An aspartate on an exposed β-strand, with a pair of arginines on the strand next door, marks the site on our target, the osmotically inducible protein OsmC from Synechococcales. The binder is a nanobody.

Target sequence: MTSRTFQFRLRSSQGGPELTSQSVELERLSEEGDWQPQNPSLSTPPFRLHLIALLLCLHVHLISEARERQIPLQQVLADLSVTVSNSWDLEAVVAAFQLRLDPGASAEARAHASDEAIGAMRQRMQHSPVPRNRPAAVPMTLTIALQN

Starting nanobody: QVQLVESGGGSVQAGGSLRLSCAASGYTSSILSMGWFRQAPGKEREGVAALLTLTGITYYADSVKGRFTVSLDNAKNTVYLQMNSLKPEDTALYYCAAPPRLLGRRILKKDMDYWGQGTQVTVSA

Co-folded model of the target and the binder:
Amino acid sequence: MTSRTFQFRLRSSQGGPELTSQSVELERLSEEGDWQPQNPSLSTPPFRLHLIALLLCLHVHLISEARERQIPLQQVLADLSVTVSNSWDLEAVVAAFQLRLDPGASAEARAHASDEAIGAMRQRMQHSPVPRNRPAAVPMTLTIALQN
Amino acid sequence: QVQLVESGGGSVQAGGSLRLSCAASGYTSSILSMGWFRQAPGKEREGVAALLTLTGITYYADSVKGRFTVSLDNAKNTVYLQMNSLKPEDTALYYCAAPPRLLGRRILKKDMDYWGQGTQVTVSA
Repeated sequence: MTSRTFQFRLRSSQGGPELTSQSVELERLSEEGDWQPQNPSLSTPPFRLHLIALLLCLHVHLISEARERQIPLQQVLADLSVTVSNSWDLEAVVAAFQLRLDPGASAEARAHASDEAIGAMRQRMQHSPVPRNRPAAVPMTLTIALQN
Repeated sequence: QVQLVESGGGSVQAGGSLRLSCAASGYTSSILSMGWFRQAPGKEREGVAALLTLTGITYYADSVKGRFTVSLDNAKNTVYLQMNSLKPEDTALYYCAAPPRLLGRRILKKDMDYWGQGTQVTVSA
């Protein structure tokens, strides 16, 4: 039994109460083990676009949920690891998000990122359009952690 | 909370083999990657091997390629470093470490969040 593997990571920064995007950087792990910048286009292999869409959908909904909850995000780090069967079926998805809050934010604003809020955000992200439409048998593990 | 415990170190003659273990506990989130490092006397701590836990992808420092193999036992939440054809220059304190992110080919100390206490490997000529 042979599996194919794909690893992506994303770094983004946000500003202001609306969490306006300031930067987004996407990288893919090459066969040689180097992280390579990704700039998706119409020439990008379609399956790679599919996996990138999975990560971006999770990211977009994370930002939307944080905005609604008035969480003072400054930076997001995301990692996605995917296994795919020899016949190109998804086997497993692992996504991990690490949130850095604005160090200038008040204690009240920082408290919006409670364990309960994070848990609710994780549930909403898992049920967002792209993750939700993966085959039901494909497990996805999604974690969200606050960074200092 | 998160604990990494190495074991399996010891003394061996050149050409011999040892298997190190790194048992992980106390995680509240998925471990994406594990790394092995070593520090020889008078040298900086250097990356030796990396494992991406979901996919099984491994990376090795050039100095150990072909001689060292990293593996994972998911049931025991334990990562192993099999060290074959050992040389005196492999003598070092060996550490396992866990980063917050997926590792690539460059295995850097600065990328790690959690460290074990280390296990000594001594290879005599």

That aspartate, target Asp79, lies under the nanobody's CDR1 and CDR3. CDR3 also reaches the acidic turn at target Glu32–Asp34, while CDR2 rests further along the sheet. Numbering runs sequentially along each chain, with no antibody scheme. Mutated residues are always the binder's, and the partners they touch are the target's. All structures and binding effects here are computed, and none has been measured. Each mutant is compared with its parent, the best design so far.

## Mutant 1

Tyr59Asn/Arg101Ala replaces a CDR2 tyrosine resting on Gly33 and a CDR3 arginine that salt-bridges Asp79, lies against Arg9 and Leu77, and hydrogen-bonds to the Leu10 and Ala78 backbones. The mutant is predicted to bind far worse. It has no reliable placement on the target. Alanine cannot supply the arginine's polar contacts, which probably matters, though Asn59 may contribute.

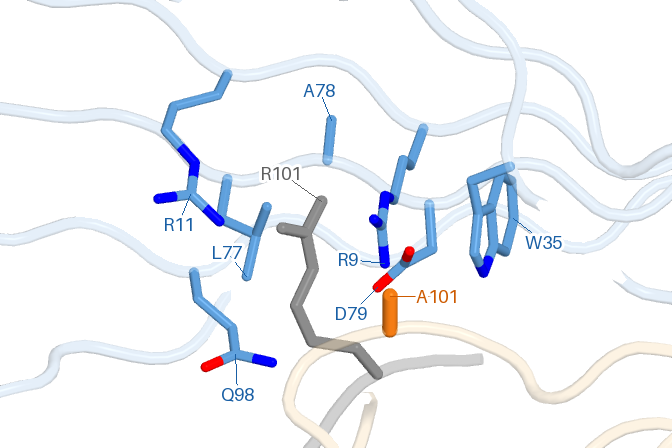
Arg101Ala near target Arg9, Leu77 and Asp79, with the old side chain gray, the new one orange and target residues blue. Dashes in these pictures mark polar contacts in a single prediction; the text follows the consensus of the predictions, so the two can differ.

## Mutant 2

Ser30Ala/Leu54Ile/Arg101Gly changes the same arginine, plus CDR1 Ser30, which grazes Thr143, and CDR2 Leu54, which covers Ser81, Thr83 and Val94. By the score, it is greatly inferior. Its pose is uncertain, but glycine would forfeit the salt bridge and may loosen CDR3.

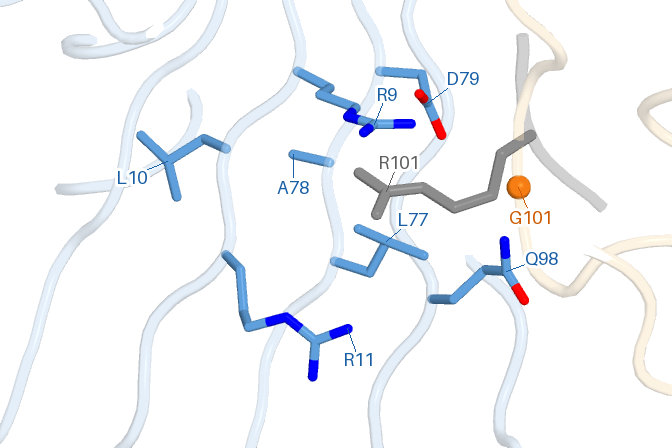
Arg101Gly beside target Leu10, Ala78 and Asp79.

## Mutant 3

Arg101Tyr/Leu102Phe puts aromatic rings at adjacent CDR3 positions over Asp79. Leu102 bonds to that aspartate through its backbone and touches Gln7, Trp35 and Ser81. The pair is expected to hurt badly. No dependable complex emerges, and lost charge or added bulk could be responsible.

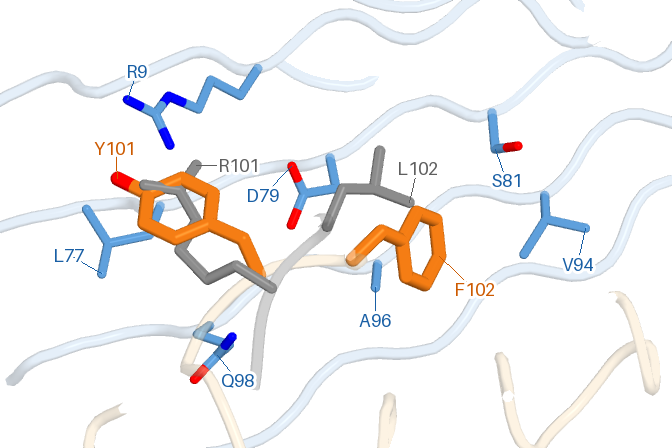
Arg101Tyr/Leu102Phe among target Arg9, Asp79 and Ser81.

## Mutant 4

Tyr59Gly/Arg105Tyr alters residues that both lean on Gly33. Arg105, in CDR3, also bonds to the Glu32 and Gly33 backbones and pairs with Asp34. Predicted binding is much worse. With no trustworthy pose, I can only suggest that these replacements together leave the turn poorly supported.

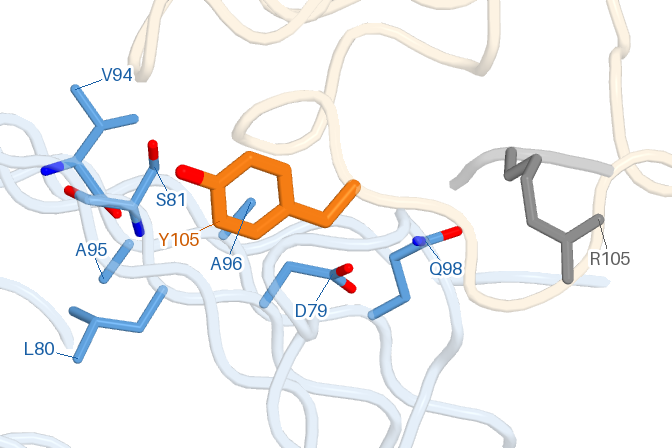
Arg105Tyr overlaid on the parent's pose, with target Asp79, Ser81 and Val94.

## Mutant 5

Thr55Tyr/Pro100His/Arg105Ser changes a CDR2 contact with Thr5, a CDR3 proline whose backbone bonds to Gln98, and the arginine at the turn. The result is far inferior by the score. The binder's position is unresolved; replacing proline may relax CDR3, or tyrosine may crowd the sheet.

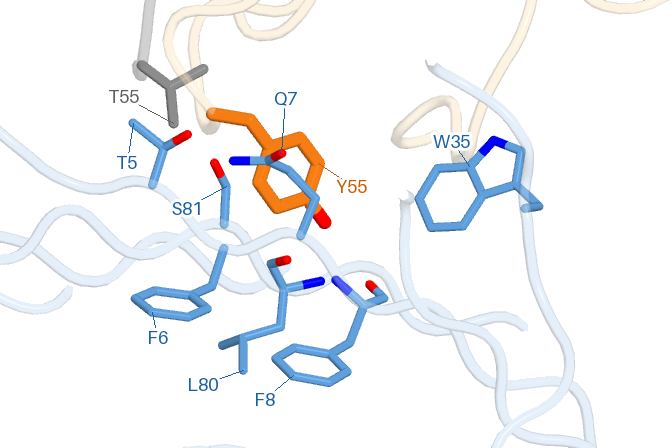
Thr55Tyr superposed on the parent's pose near target Thr5, Phe6 and Gln7.

## Mutant 6

In Leu52Ile/Pro100Ser/Arg105Pro, the outgoing CDR2 leucine touches Gln7, Pro100 meets Gln98, and Arg105 holds the acidic turn. This combination is expected to hurt severely. It yields no convincing pose, perhaps because moving a proline along CDR3 reshapes the loop.

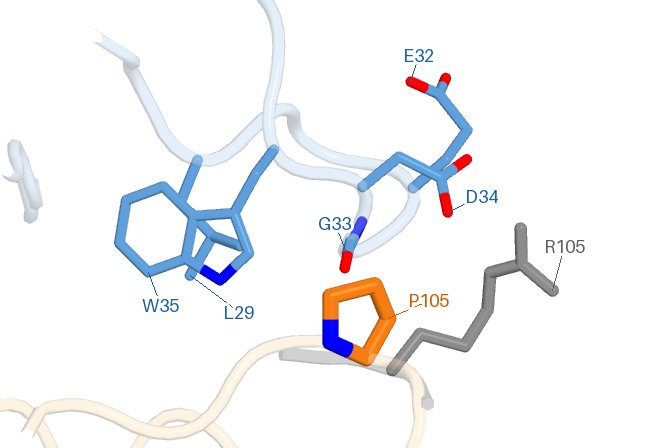
Arg105Pro laid onto the parent's pose beside target Leu29, Gly33 and Asp34.

## Mutant 7

Pro99Ala/Arg105Pro replaces a CDR3 proline with no persistent target contact, along with the arginine paired with Asp34. This mutant is predicted to bind better and replaces the starting design as parent.

Pro105 sits against Leu29 and Gly33, and the pose shifts. The backbone of binder Ser30 now bonds to Gln98, Leu54 reaches Thr143, and Thr55 moves from Thr5 to Val94. Binder Leu52 and Tyr59 lose their packing on Gln7 and Gly33, respectively. A compact nonpolar ring plausibly suits Leu29, but mutant 6 also carries Pro105, so any benefit seems to depend on the accompanying residues.

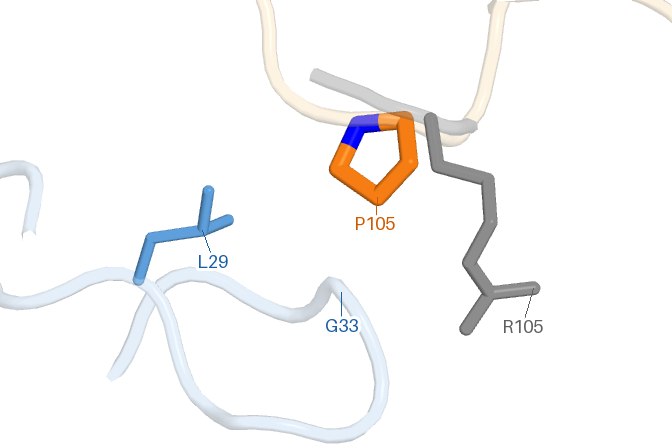
Arg105Pro at target Leu29 and Gly33, with the old binder laid onto the new pose.

## Mutant 8

Tyr27Arg/Ile57Arg/Arg106Lys spans CDR1, CDR2 and CDR3. Tyr27 touches Leu146 and bonds to its backbone, Ile57 rests on Thr5, and Arg106 engages Asp34 and the Glu32 backbone. Together the mutations are expected to help, and all are carried forward.

Arg27 lies against the C-terminal Asn148, Arg57 hydrogen-bonds to Thr5, and Lys106 keeps the Asp34 salt bridge while touching Gly33. Long polar side chains may suit these polar margins, though no single mutation can take the credit.

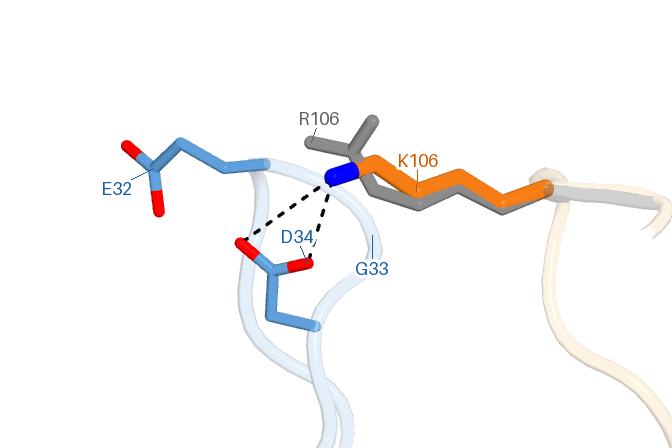
Arg106Lys beside target Glu32, Gly33 and Asp34.

## Mutant 9

Leu32Tyr/Pro100Ile/Pro105Met enlarges the CDR1 leucine over Asp79 and Ala96. It also removes Pro100, now only skimming Asp79, Gln98 and Gln147, and Pro105, on Leu29 and Gly33. The mutant is predicted to bind much worse. It cannot be placed reliably; crowding at position 32 and a floppier CDR3 are both plausible causes.

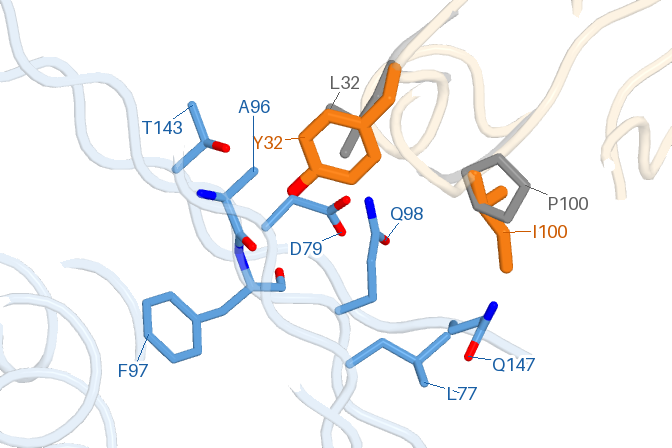
Leu32Tyr/Pro100Ile overlaid on the parent's pose near target Asp79, Ala96 and Gln98.

## Mutant 10

Leu32His/Leu103Gln/Lys106Tyr replaces the leucine over Asp79 and Ala96, a CDR3 leucine whose backbone bonds to Gln7, and the lysine paired with Asp34. It proves far inferior by the score. The complex is poorly defined, but losing both nonpolar packing and a salt bridge could account for that.

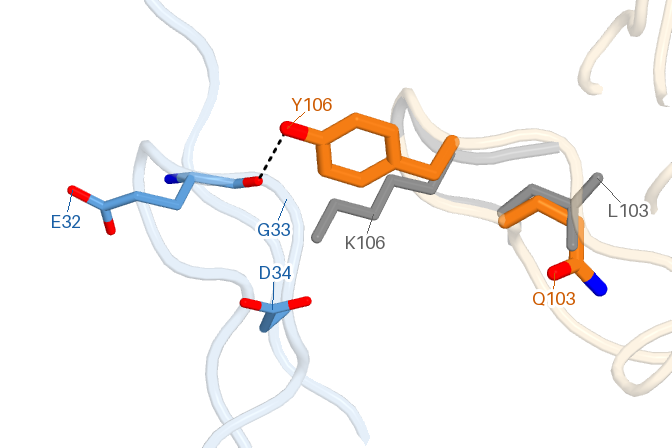
Leu103Gln/Lys106Tyr with target Glu32, Gly33 and Asp34.

## Mutant 11

Leu102Arg/Lys106His changes the leucine lying on Asp79 and the lysine at Gly33 and Asp34. These mutations are expected to hurt greatly. No clear pose results. Arginine may fit poorly despite the nearby aspartate, and histidine, mostly neutral, would be a weak partner for Asp34.

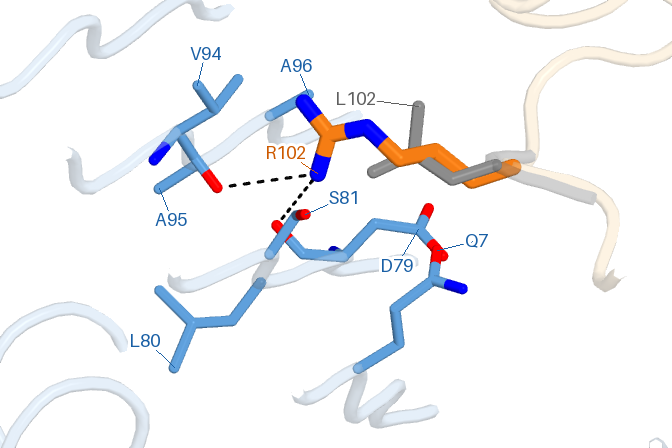
Leu102Arg among target Gln7, Asp79 and Ser81.

## Mutant 12

Ser30Arg/Arg57Ile enlarges the serine whose backbone bonds to Gln98 and returns Thr5's hydrogen-bond partner to isoleucine. Binding is predicted to be far worse. The placement is uncertain. Since earlier parents tolerate Ile57, I suspect the bulk or charge of Arg30, although it is not tested alone.

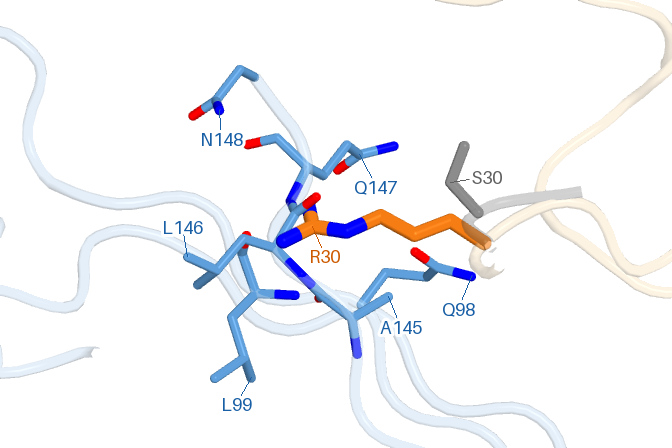
Ser30Arg superposed on the parent's pose near target Gln98, Leu146 and Gln147.

## Mutant 13

Ser30Asn/Leu102Met swaps residues whose backbones bond to Gln98 and Asp79, respectively. The pair is superior by the score, and this mutant becomes the parent.

Both backbone bonds persist. Asn30 also packs against Gln98 and bonds to the Leu146 backbone, Met102 covers Ser81 as well as Asp79, and binder Tyr59 gains a hydrogen bond to Gln7. The amide's extra reach and methionine's flexibility may each improve the fit to the sheet.

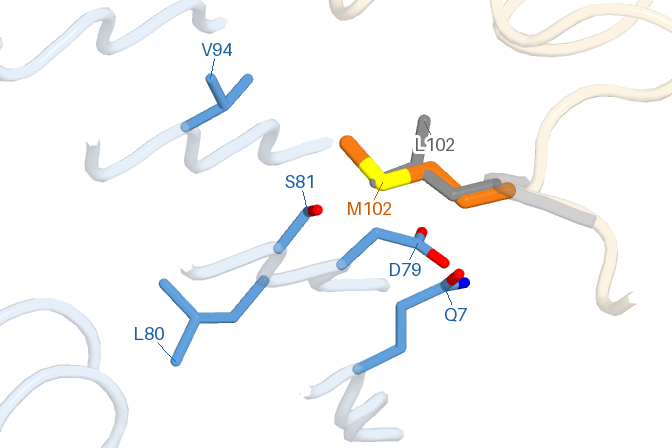
Leu102Met over target Gln7, Asp79 and Ser81.

## Mutant 14

Arg27Gln/Arg101Met neutralizes the arginine at Asn148 and the one bridging to Asp79, which sits close to the like charges of target Arg9 and Arg11. The mutant is predicted to bind worse, so the parent stays.

Gln27 hydrogen-bonds to Asn148. Met101 still lies against Arg9 and Leu77 but lacks the salt bridge and the bonds to Leu10 and Ala78. Binder Met102 gains a backbone bond to Arg9, while Leu32 leaves Asp79. The lost polar contacts probably outweigh any relief from repulsion.

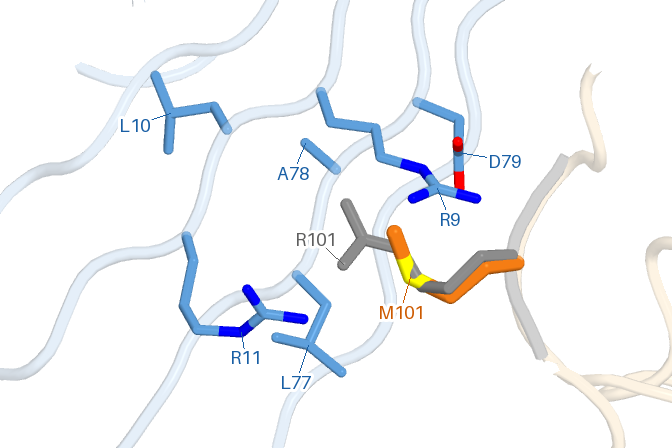
Arg101Met among target Arg9, Arg11, Leu77 and Asp79.

## Mutant 15

Leu52Val/Gly104Tyr/Lys106Arg changes a leucine just brushing Gln7, a CDR3 glycine lightly touching Leu29 and Trp35, and the lysine at Asp34. The set is expected to hurt substantially and is not kept.

Val52 makes no lasting contact, Tyr104 meets Leu29, and Arg106 keeps the salt bridge while bonding to the Gly33 backbone. Elsewhere, binder Asn30 loses its bond to Gln98, Tyr59 its bond to Gln7, and Met102 its contact with Ser81. Earlier parents accommodate Arg106, so the new ring or the shorter valine more likely unsettles the interface.

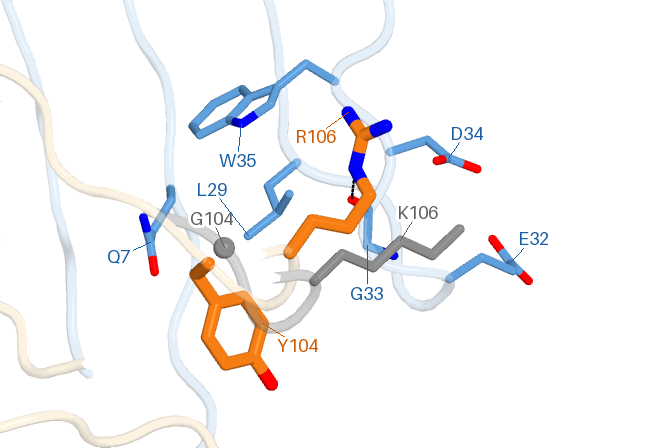
Gly104Tyr/Lys106Arg near target Leu29, Gly33, Asp34 and Trp35.

## What this target wants

The best design is mutant 13, which carries Tyr27Arg/Ser30Asn/Ile57Arg/Pro99Ala/Leu102Met/Arg105Pro/Arg106Lys. Its interface is confidently modelled, and it is predicted to bind far better than the start.

Final sequence: QVQLVESGGGSVQAGGSLRLSCAASGRTSNILSMGWFRQAPGKEREGVAALLTLTGRTYYADSVKGRFTVSLDNAKNTVYLQMNSLKPEDTALYYCAAAPRMLGPKILKKDMDYWGQGTQVTVSA

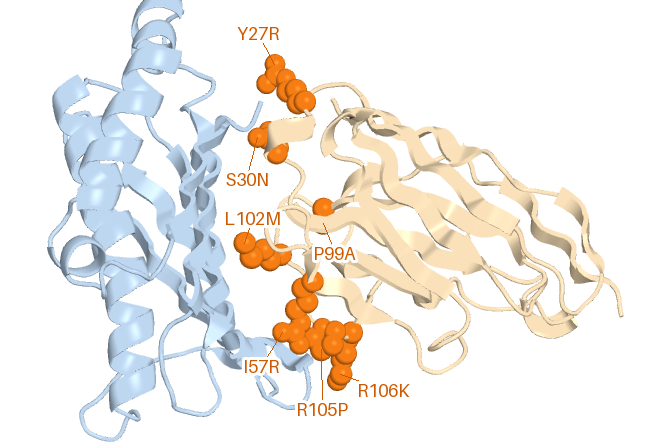
The final complex, with the target pale blue, the binder pale orange and side chains that differ from the start as orange spheres.

The predictions favor a binder centered on target Asp79, with arginine at 101 for the salt bridge and bonds to the target backbone, leucine at 32, and methionine or leucine at 102. At the turn they favor a positive residue at 106 facing Asp34, and Pro105 against Leu29, accompanied by Ala99 and Pro100. Around the margins they favor polar partners: a modest side chain such as asparagine at 30 for Gln98, and arginines at 27 and 57 for Asn148 and Thr5.

They disfavor removing the charge at 101 or 106, replacing Pro100, or placing arginine at 30 or 102 or aromatic rings at 32, 102 or 104. Because every mutant combines changes, these preferences for individual positions remain inferences.